# Substitutions in a minibinder against an A-adding tRNA nucleotidyltransferase

The surface covered by this binder was a largely helical face of the A-adding tRNA nucleotidyltransferase from Clostridiaceae, with hydrophobic side chains lying among acidic and basic ones. The binder was a helical miniprotein of 65 residues that met this face mainly through its second and third helices.

Target sequence: MVIRDIMIKDILKVRDNATLKDALKIMTSDTVNSAPVVNDKDELVGIVVKADIYRFLIEEGHYDSYPVEAVMTKNVISVNASNDIVEVGKILRDNNIFAVPVVEDSKAIGIVTLEEVLDYFLEK

Starting binder sequence: MERRMREAERKAEGLLAAAREEGDQVILSAFLGFLAYIREGPLSEREKERLLRKAEMAVAKMENN

Predicted structure:
Amino acid sequence: MVIRDIMIKDILKVRDNATLKDALKIMTSDTVNSAPVVNDKDELVGIVVKADIYRFLIEEGHYDSYPVEAVMTKNVISVNASNDIVEVGKILRDNNIFAVPVVEDSKAIGIVTLEEVLDYFLEK
Amino acid sequence: MERRMREAERKAEGLLAAAREEGDQVILSAFLGFLAYIREGPLSEREKERLLRKAEMAVAKMENN
Repeated sequence: MVIRDIMIKDILKVRDNATLKDALKIMTSDTVNSAPVVNDKDELVGIVVKADIYRFLIEEGHYDSYPVEAVMTKNVISVNASNDIVEVGKILRDNNIFAVPVVEDSKAIGIVTLEEVLDYFLEK
Repeated sequence: MERRMREAERKAEGLLAAAREEGDQVILSAFLGFLAYIREGPLSEREKERLLRKAEMAVAKMENN
């Protein structure tokens, strides 16, 4: 079973130069807690998590007009659409992460979370 | 919520202890990580309940196989 078959497609992506205000608005509207961050070529450059935005904004001198790249995780762990579910399960477990972007040709084409892994077991 | 989480964790741990194949061990370990995320993650109570129900169904299915 390959990740392409279970991944979330048509995912919300956030631009690296978007403001934290706009990112929070979009992520709240789409009911997502994390999103891949892409550059102007649609290449994966990071991942942003709502909790990290809130933690950033609590500190004095930090404003919601700052760009997403000020808060995003830049060393992004990602998987390929052709990876199988066990390989992705190992990556999620070994890195203690809930979600991983799916890339193909450097572009973020989807996302897989532990929920998708769980849904696979429910269907099997 | 807390009792249901502990029960799901205990059942998943039992399944992991009995698993012989590396693939099953990996998936069950990841499933325990999923339960930890429900407990500690940045989730609303509504979202925690939804995910916990899915986890309970998954454990029940795995136990019946």

All structures and binding effects described here were computed, not measured. Each variant was made from the best design so far, called the reference, and compared with it. Substitutions always refer to the binder.

## A36K

Binder A36, in helix 2, had no lasting contact with the target. When A36K was introduced, the predicted complex was about as tight as before. The lysine found no partner either, suggesting that this position lay outside the interface. The starting design remained the reference.

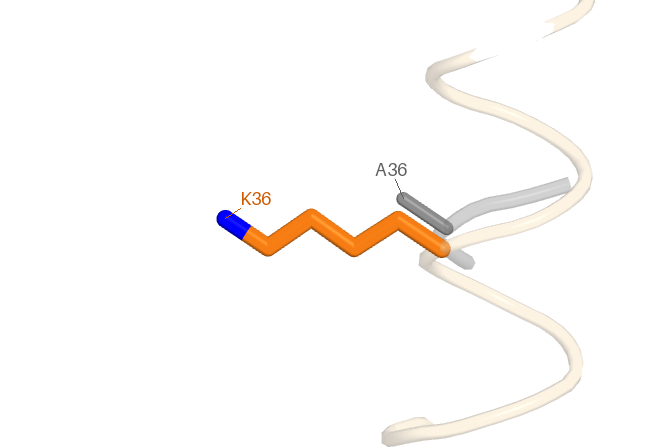
A36K, with the old side chain gray and the new one orange; target residues, blue in close-ups, were too distant to be drawn here. Throughout, dashed lines are the polar contacts of just the one model drawn; the text counts only contacts that most of the models share.

## K54Y and K61W

In helix 3, K54 lay against target E115, L118 and D119 and formed salt bridges with both acids. Binder K61 touched target L122 and hydrogen-bonded to its backbone. With both lysines made aromatic, the variant looked like a step backward in predicted binding. It could not be placed reliably on the target. Losing positive charge beside the acids was a plausible cause, although the two substitutions were not separated.

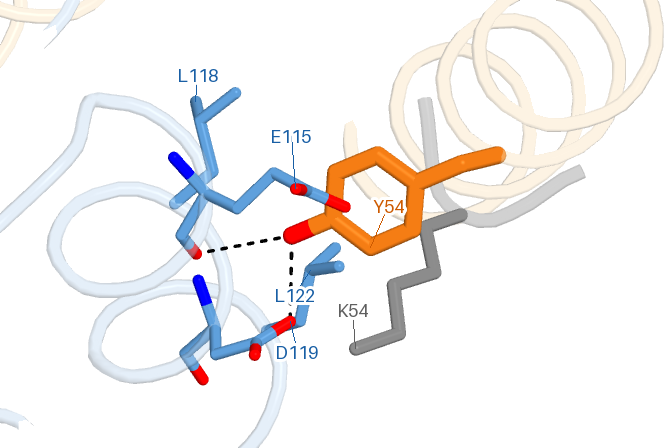
K54Y with target E115, L118, D119 and L122.

## G23E

G23, in helix 2, only grazed target V86. The computed call on G23E was no real difference, and it was not kept. The glutamate rested against target V86 and formed a salt bridge with target K124, while binder K61 gained a hydrogen bond to the backbone of target F121. Why these additions brought no benefit was unclear.

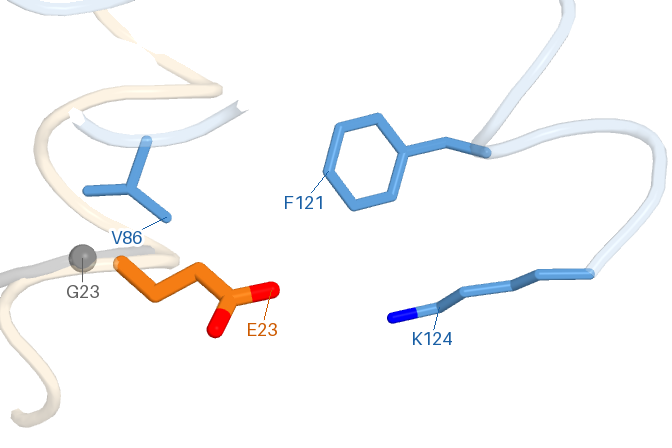
G23E with target V86, F121 and K124.

## F34T

F34, in helix 2, pressed against target F98, L114, E115 and L118. In the calculations, F34T appeared to boost binding, and this variant became the reference.

Threonine kept only the contact with target L118. Elsewhere, binder A30 reached target V117, binder A58 shifted from target L118 to F121, and binder K61 hydrogen-bonded to the backbone of that phenylalanine. The bulky ring at position 34 may have kept the helices from settling onto the surface. A side chain can touch many residues and still fit poorly.

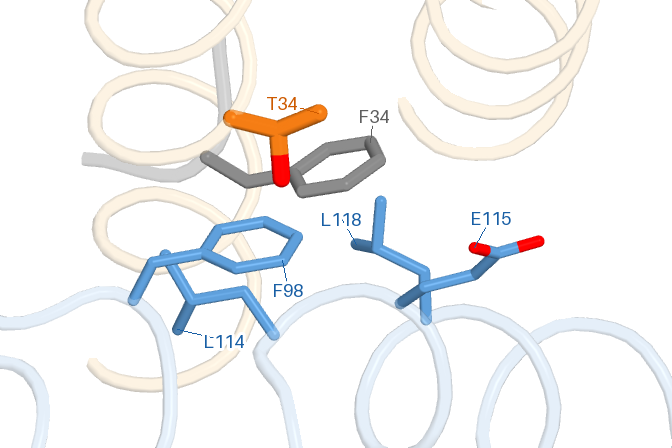
F34T with target F98, L114, E115 and L118.

## A58T

A58, in helix 3, now sat against target F121 and L122. With threonine in its place, the modelled complex was weaker, and alanine stayed. No dependable bound structure emerged, but a branched, partly polar side chain may have been hard to accommodate where a methyl group had met two hydrophobic residues.

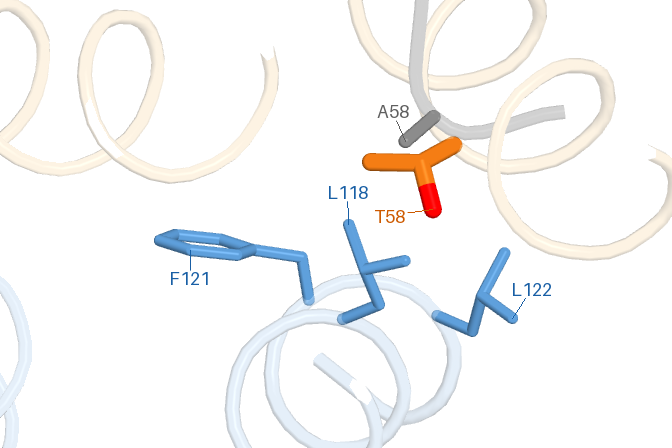
A58T with target L118, F121 and L122.

## T34V and A58M

Binder T34 touched target L118, and binder A58 touched target F121 and L122. Replacing them with valine and methionine looked like a setback in the prediction. V34 met target L114, while M58 met target L118 and L122. Binder A30 lost target V117, and binder K54 lost its packing against target E115 and L118. The longer methionine may have displaced its neighbours, though valine could have contributed.

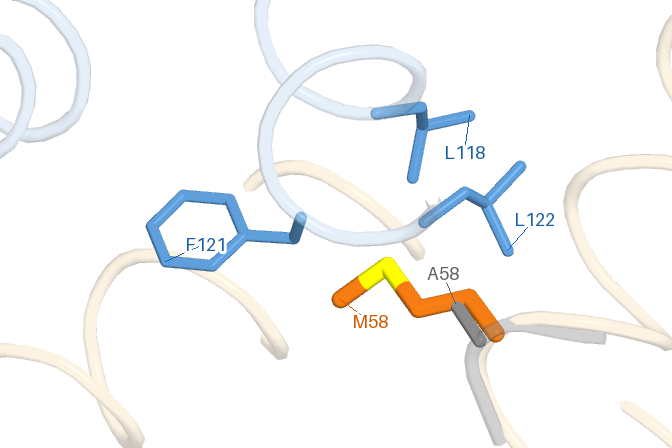
A58M with target L118, F121 and L122.

## A58I

Isoleucine replaced the same alanine beside target F121 and L122, with no accompanying change. The computed verdict was worse. I58 reached target L118 as well, but packing was lost between binder A30 and target V117, binder K54 and target L118, and binder K61 and target F121. Because isoleucine is wholly nonpolar, this pointed to bulk as a problem at position 58.

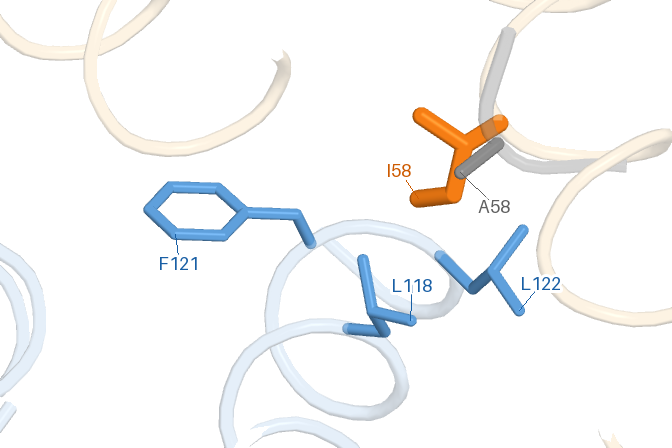
A58I with target L118, F121 and L122.

## A58Q

A58Q exchanged the methyl group facing target F121 and L122 for a longer side chain ending in an amide. By computation, it appeared to compromise binding severely. The binder's placement was uncertain. Glutamine probably combined excess size with the cost of burying polar atoms against a hydrophobic patch.

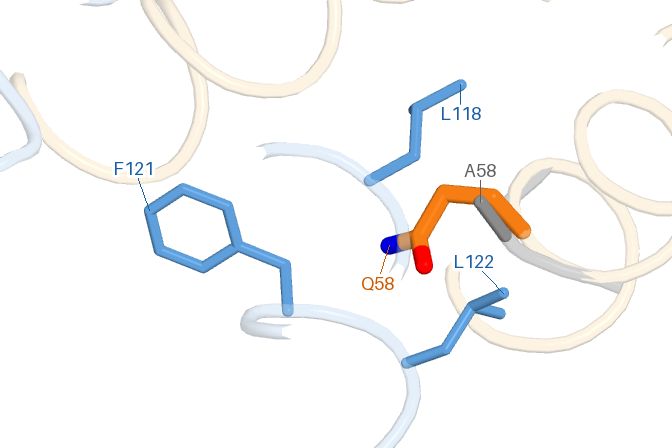
A58Q with target L118, F121 and L122.

## M57V and K61Y

In helix 3, M57 just brushed target L122, whereas K61 lay against target F121 and hydrogen-bonded to the backbone of target F121, L122 and K124. When M57V and K61Y were introduced, the predicted complex was far weaker, with no trustworthy geometry. A lysine's flexible, charged tip suits the exposed carbonyls at the end of a helix. Both variants with an aromatic residue at position 61 were consistent with that idea, but each carried a second substitution.

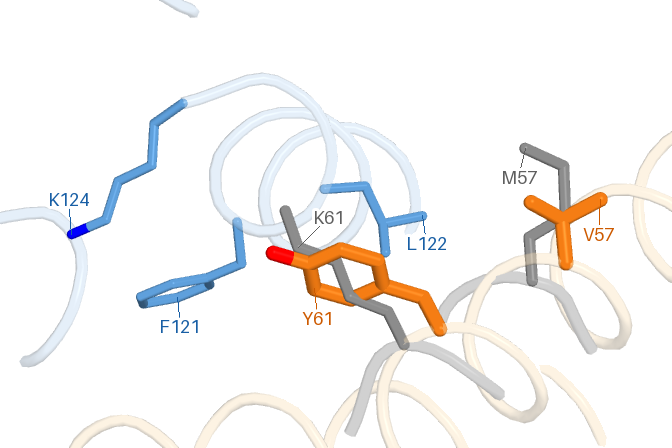
K61Y and M57V with target F121, L122 and K124.

## Y37W

Y37, in helix 2, leaned on target F98. The tryptophan variant looked like a large step backward in predicted affinity. Its contacts could not be assigned with confidence. The broader ring may not have fitted the space used by tyrosine, so aromatic character alone seemed insufficient.

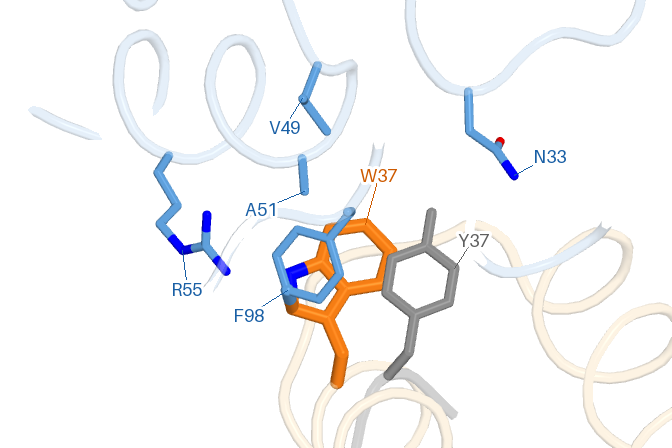
Y37W with target N33, V49, A51, R55 and F98.

## I27V and L51Q

I27 in helix 2 contacted target F121, and L51 in helix 3 contacted target E115. For I27V with L51Q, the computed call was far worse. No reliable arrangement of the complex was obtained. Valine shortened one hydrophobic side chain and glutamine made the other polar. Either could have disturbed the interface or the binder's own packing.

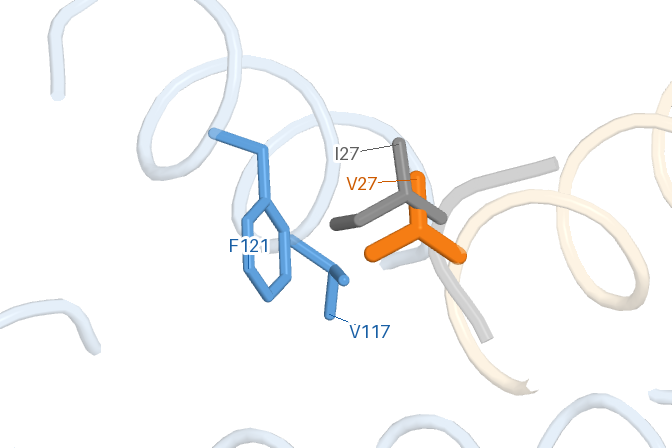
I27V with target V117 and F121.

## G23E in the presence of T34

In the reference carrying F34T, G23 made no persistent contact with the target. In the calculations, G23E appeared to strengthen binding, and it was carried forward.

As before, the glutamate touched target V86 and paired with target K124, but now it also lay against target Y120. Binder K54 lost its contact with target L118. The earlier, neutral G23E variant differed from this one only at position 34, so threonine may have seated helix 2 where the glutamate could be useful. The worth of a substitution can depend on the sequence around it.

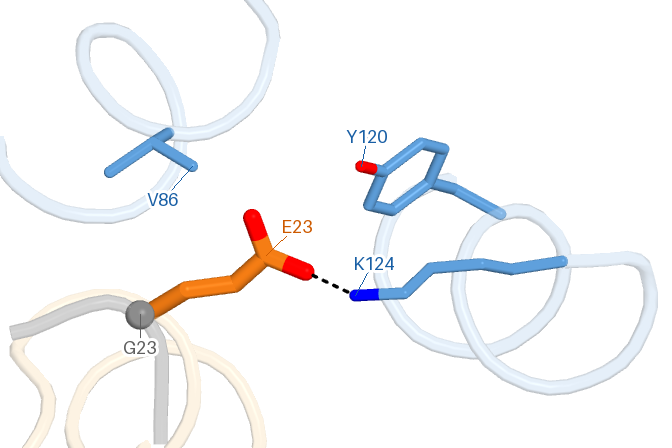
G23E with target V86, Y120 and K124.

## M57R and A58M

Binder M57 lightly touched target L122, and neighbouring A58 rested on target F121 and L122. With arginine and methionine introduced, the modelled complex was much weaker. R57 packed against target L122, M58 against target L118, F121 and L122, and binder V26 gained target V86. However, binder E23 lost target Y120 and binder A30 lost target V117. Crowding at position 58 again offered an explanation, although the arginine's share was unknown.

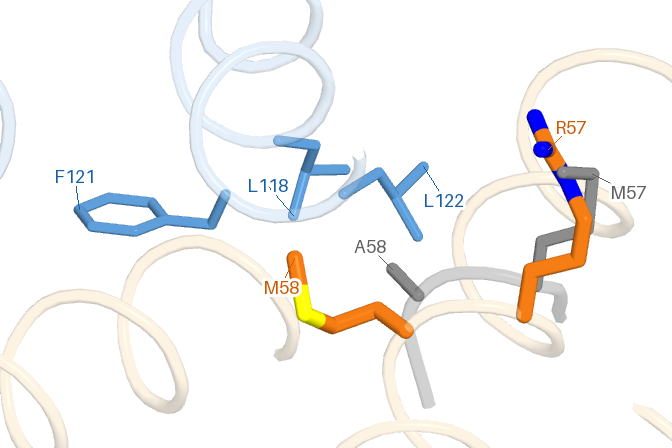
A58M and M57R with target L118, F121 and L122.

## V26S

V26, in helix 2, nestled against target G89 and K90. The serine variant looked like a major loss in predicted binding. S26 only skimmed target V86 and K90, and binder E23 lost target Y120, though binder M57 gained target L122. A glycine leaves a hollow on a helix surface, and valine probably filled this one in a way that the smaller, polar serine could not.

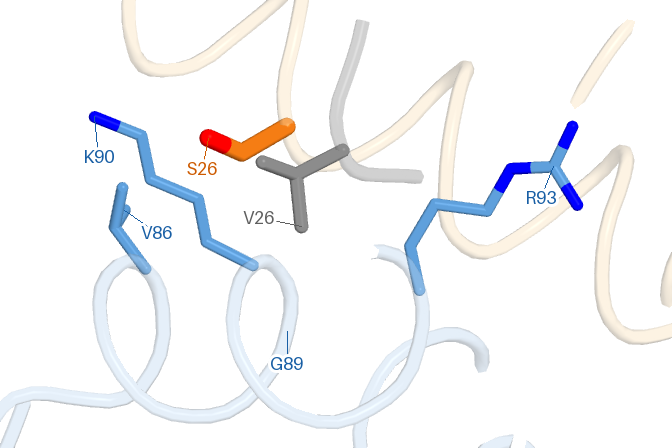
V26S with target V86, G89, K90 and R93.

## K54V

Binder K54 lay along target E115, D119 and L122, forming salt bridges with the two acids. The computed verdict on K54V was much worse. The bound structure was uncertain, but valine had neither the reach nor the charge to replace those bridges. This single substitution supported the electrostatic reading of the earlier variant containing K54Y.

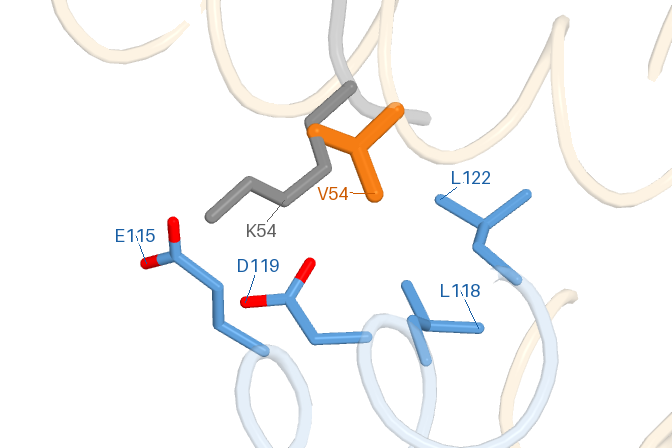
K54V with target E115, L118, D119 and L122.

## G41N and A55V

G41, in the loop between helices 2 and 3, had no stable target contact, and A55 in helix 3 scarcely reached target L118. By computation, G41N with A55V appeared to improve binding, and both entered the reference.

N41 only grazed target V49 and A51, and V55 remained marginal to target L118. The clearer gains were indirect: binder F31 now packed against target L118 and F121, and binder K54 regained target L118. The pair may have adjusted how the helices sat, but neither substitution could be credited alone.

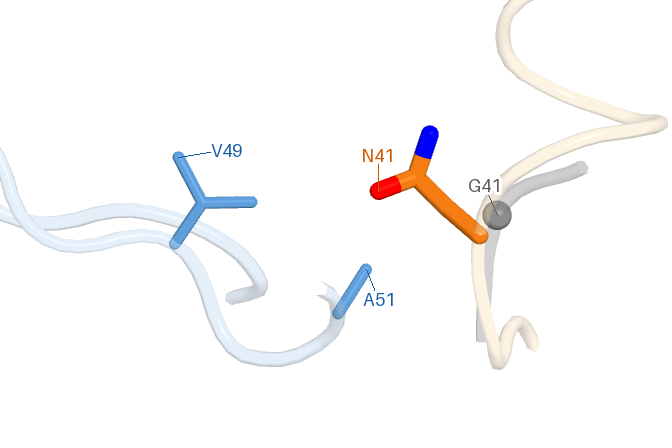
G41N with target V49 and A51.

## Q25A

Q25, in helix 2, made glancing contact with target R93. When it became alanine, predicted binding was essentially unchanged, and glutamine was retained. A25 was similarly peripheral. Binder E22 gained a salt bridge with target R93, while binder E47 came near the like-charged target E115, so attraction and repulsion may have cancelled.

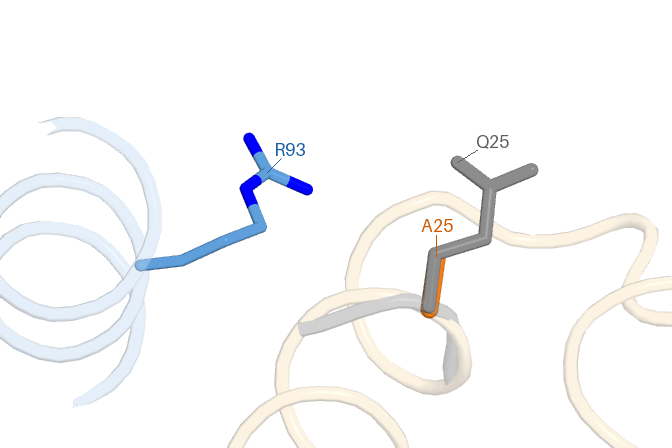
Q25A with target R93.

## E40F

E40, at the end of helix 2, brushed target A51 and R55. The E40F variant looked like a wash in the prediction and was not kept. The phenylalanine made no lasting target contact, which suggested that little had been lost and that the ring had nothing to bury itself against.

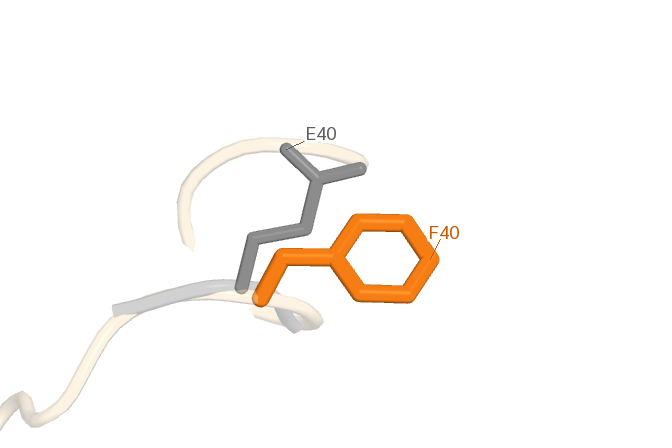
E40F, with no target residue near enough to be drawn.

## F31E and A58F

Binder F31 covered target L118 and F121, and binder A58 met target F121 and L122. The computed call on F31E with A58F was worse. E31 hardly reached target L118, while F58 contacted target L118, F121 and L122.

Contacts shifted along helix 2. Binder E22, E23 and A30 gained packing against target V86, F121 and L118, respectively. Meanwhile E23 lost a hydrogen bond to target Y120, A30 left target V117, and binder T34 left target L118. A charge beside the hydrophobic patch, extra bulk at position 58, or both could have been responsible.

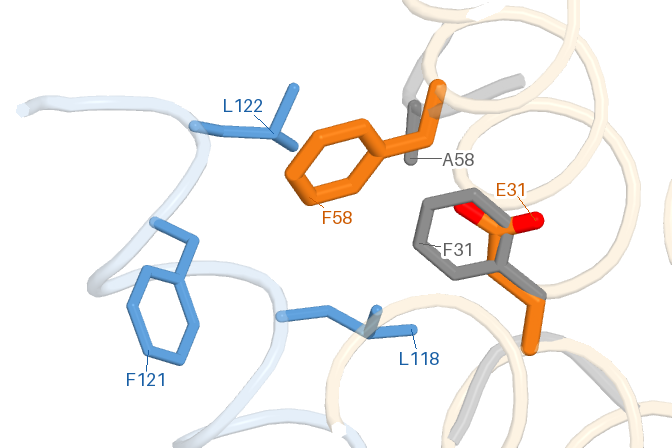
A58F and F31E with target L118, F121 and L122.

## The resulting design

The best design overall carried G23E, F34T, G41N and A55V. Its predicted binding was far better than that of the start, and its interface was modelled with confidence.

Final binder sequence: MERRMREAERKAEGLLAAAREEEDQVILSAFLGTLAYIRENPLSEREKERLLRKVEMAVAKMENN

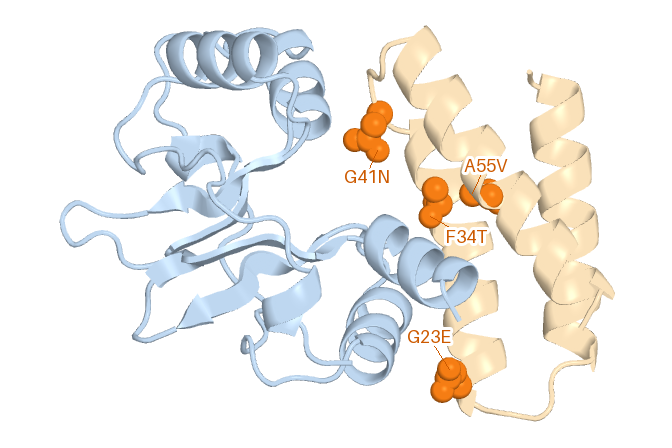
The whole final complex, with the target pale blue, the binder pale orange and the side chains that differ from the start as orange spheres.

## What this target wanted from a binder

The predictions favored close hydrophobic packing around target L118, F121 and L122, supplied by binder I27, F31, A58 and M62. Size mattered in both directions. Threonine was preferred to phenylalanine at binder position 34, and every variant that enlarged A58 fared worse, often with binder A30 losing touch with target V117. Yet binder position 26 did better with valine than serine against target G89 and K90. At binder position 37, tyrosine was preferred to tryptophan, and in the final model it met target F98 and hydrogen-bonded to target N33.

Around this centre, the favored design matched the target's charges. Binder K54 paired with target E115 and D119, binder R50 with target E115, binder E22 with target K90, and binder E23, helpful alongside T34, with target K124. Binder K61 bonded to the backbone at the target's C-terminal end, while binder N41 and V55 were supported only as a pair.

The predictions argued against adding bulk at binder position 58, removing the lysine at 54, or putting a small polar residue at 26. Less directly, they disfavored an aromatic residue at 61 and reduced hydrophobic packing at 27, 31 or 51. Above all, they favored side chains sized so that both helices could rest on the target together.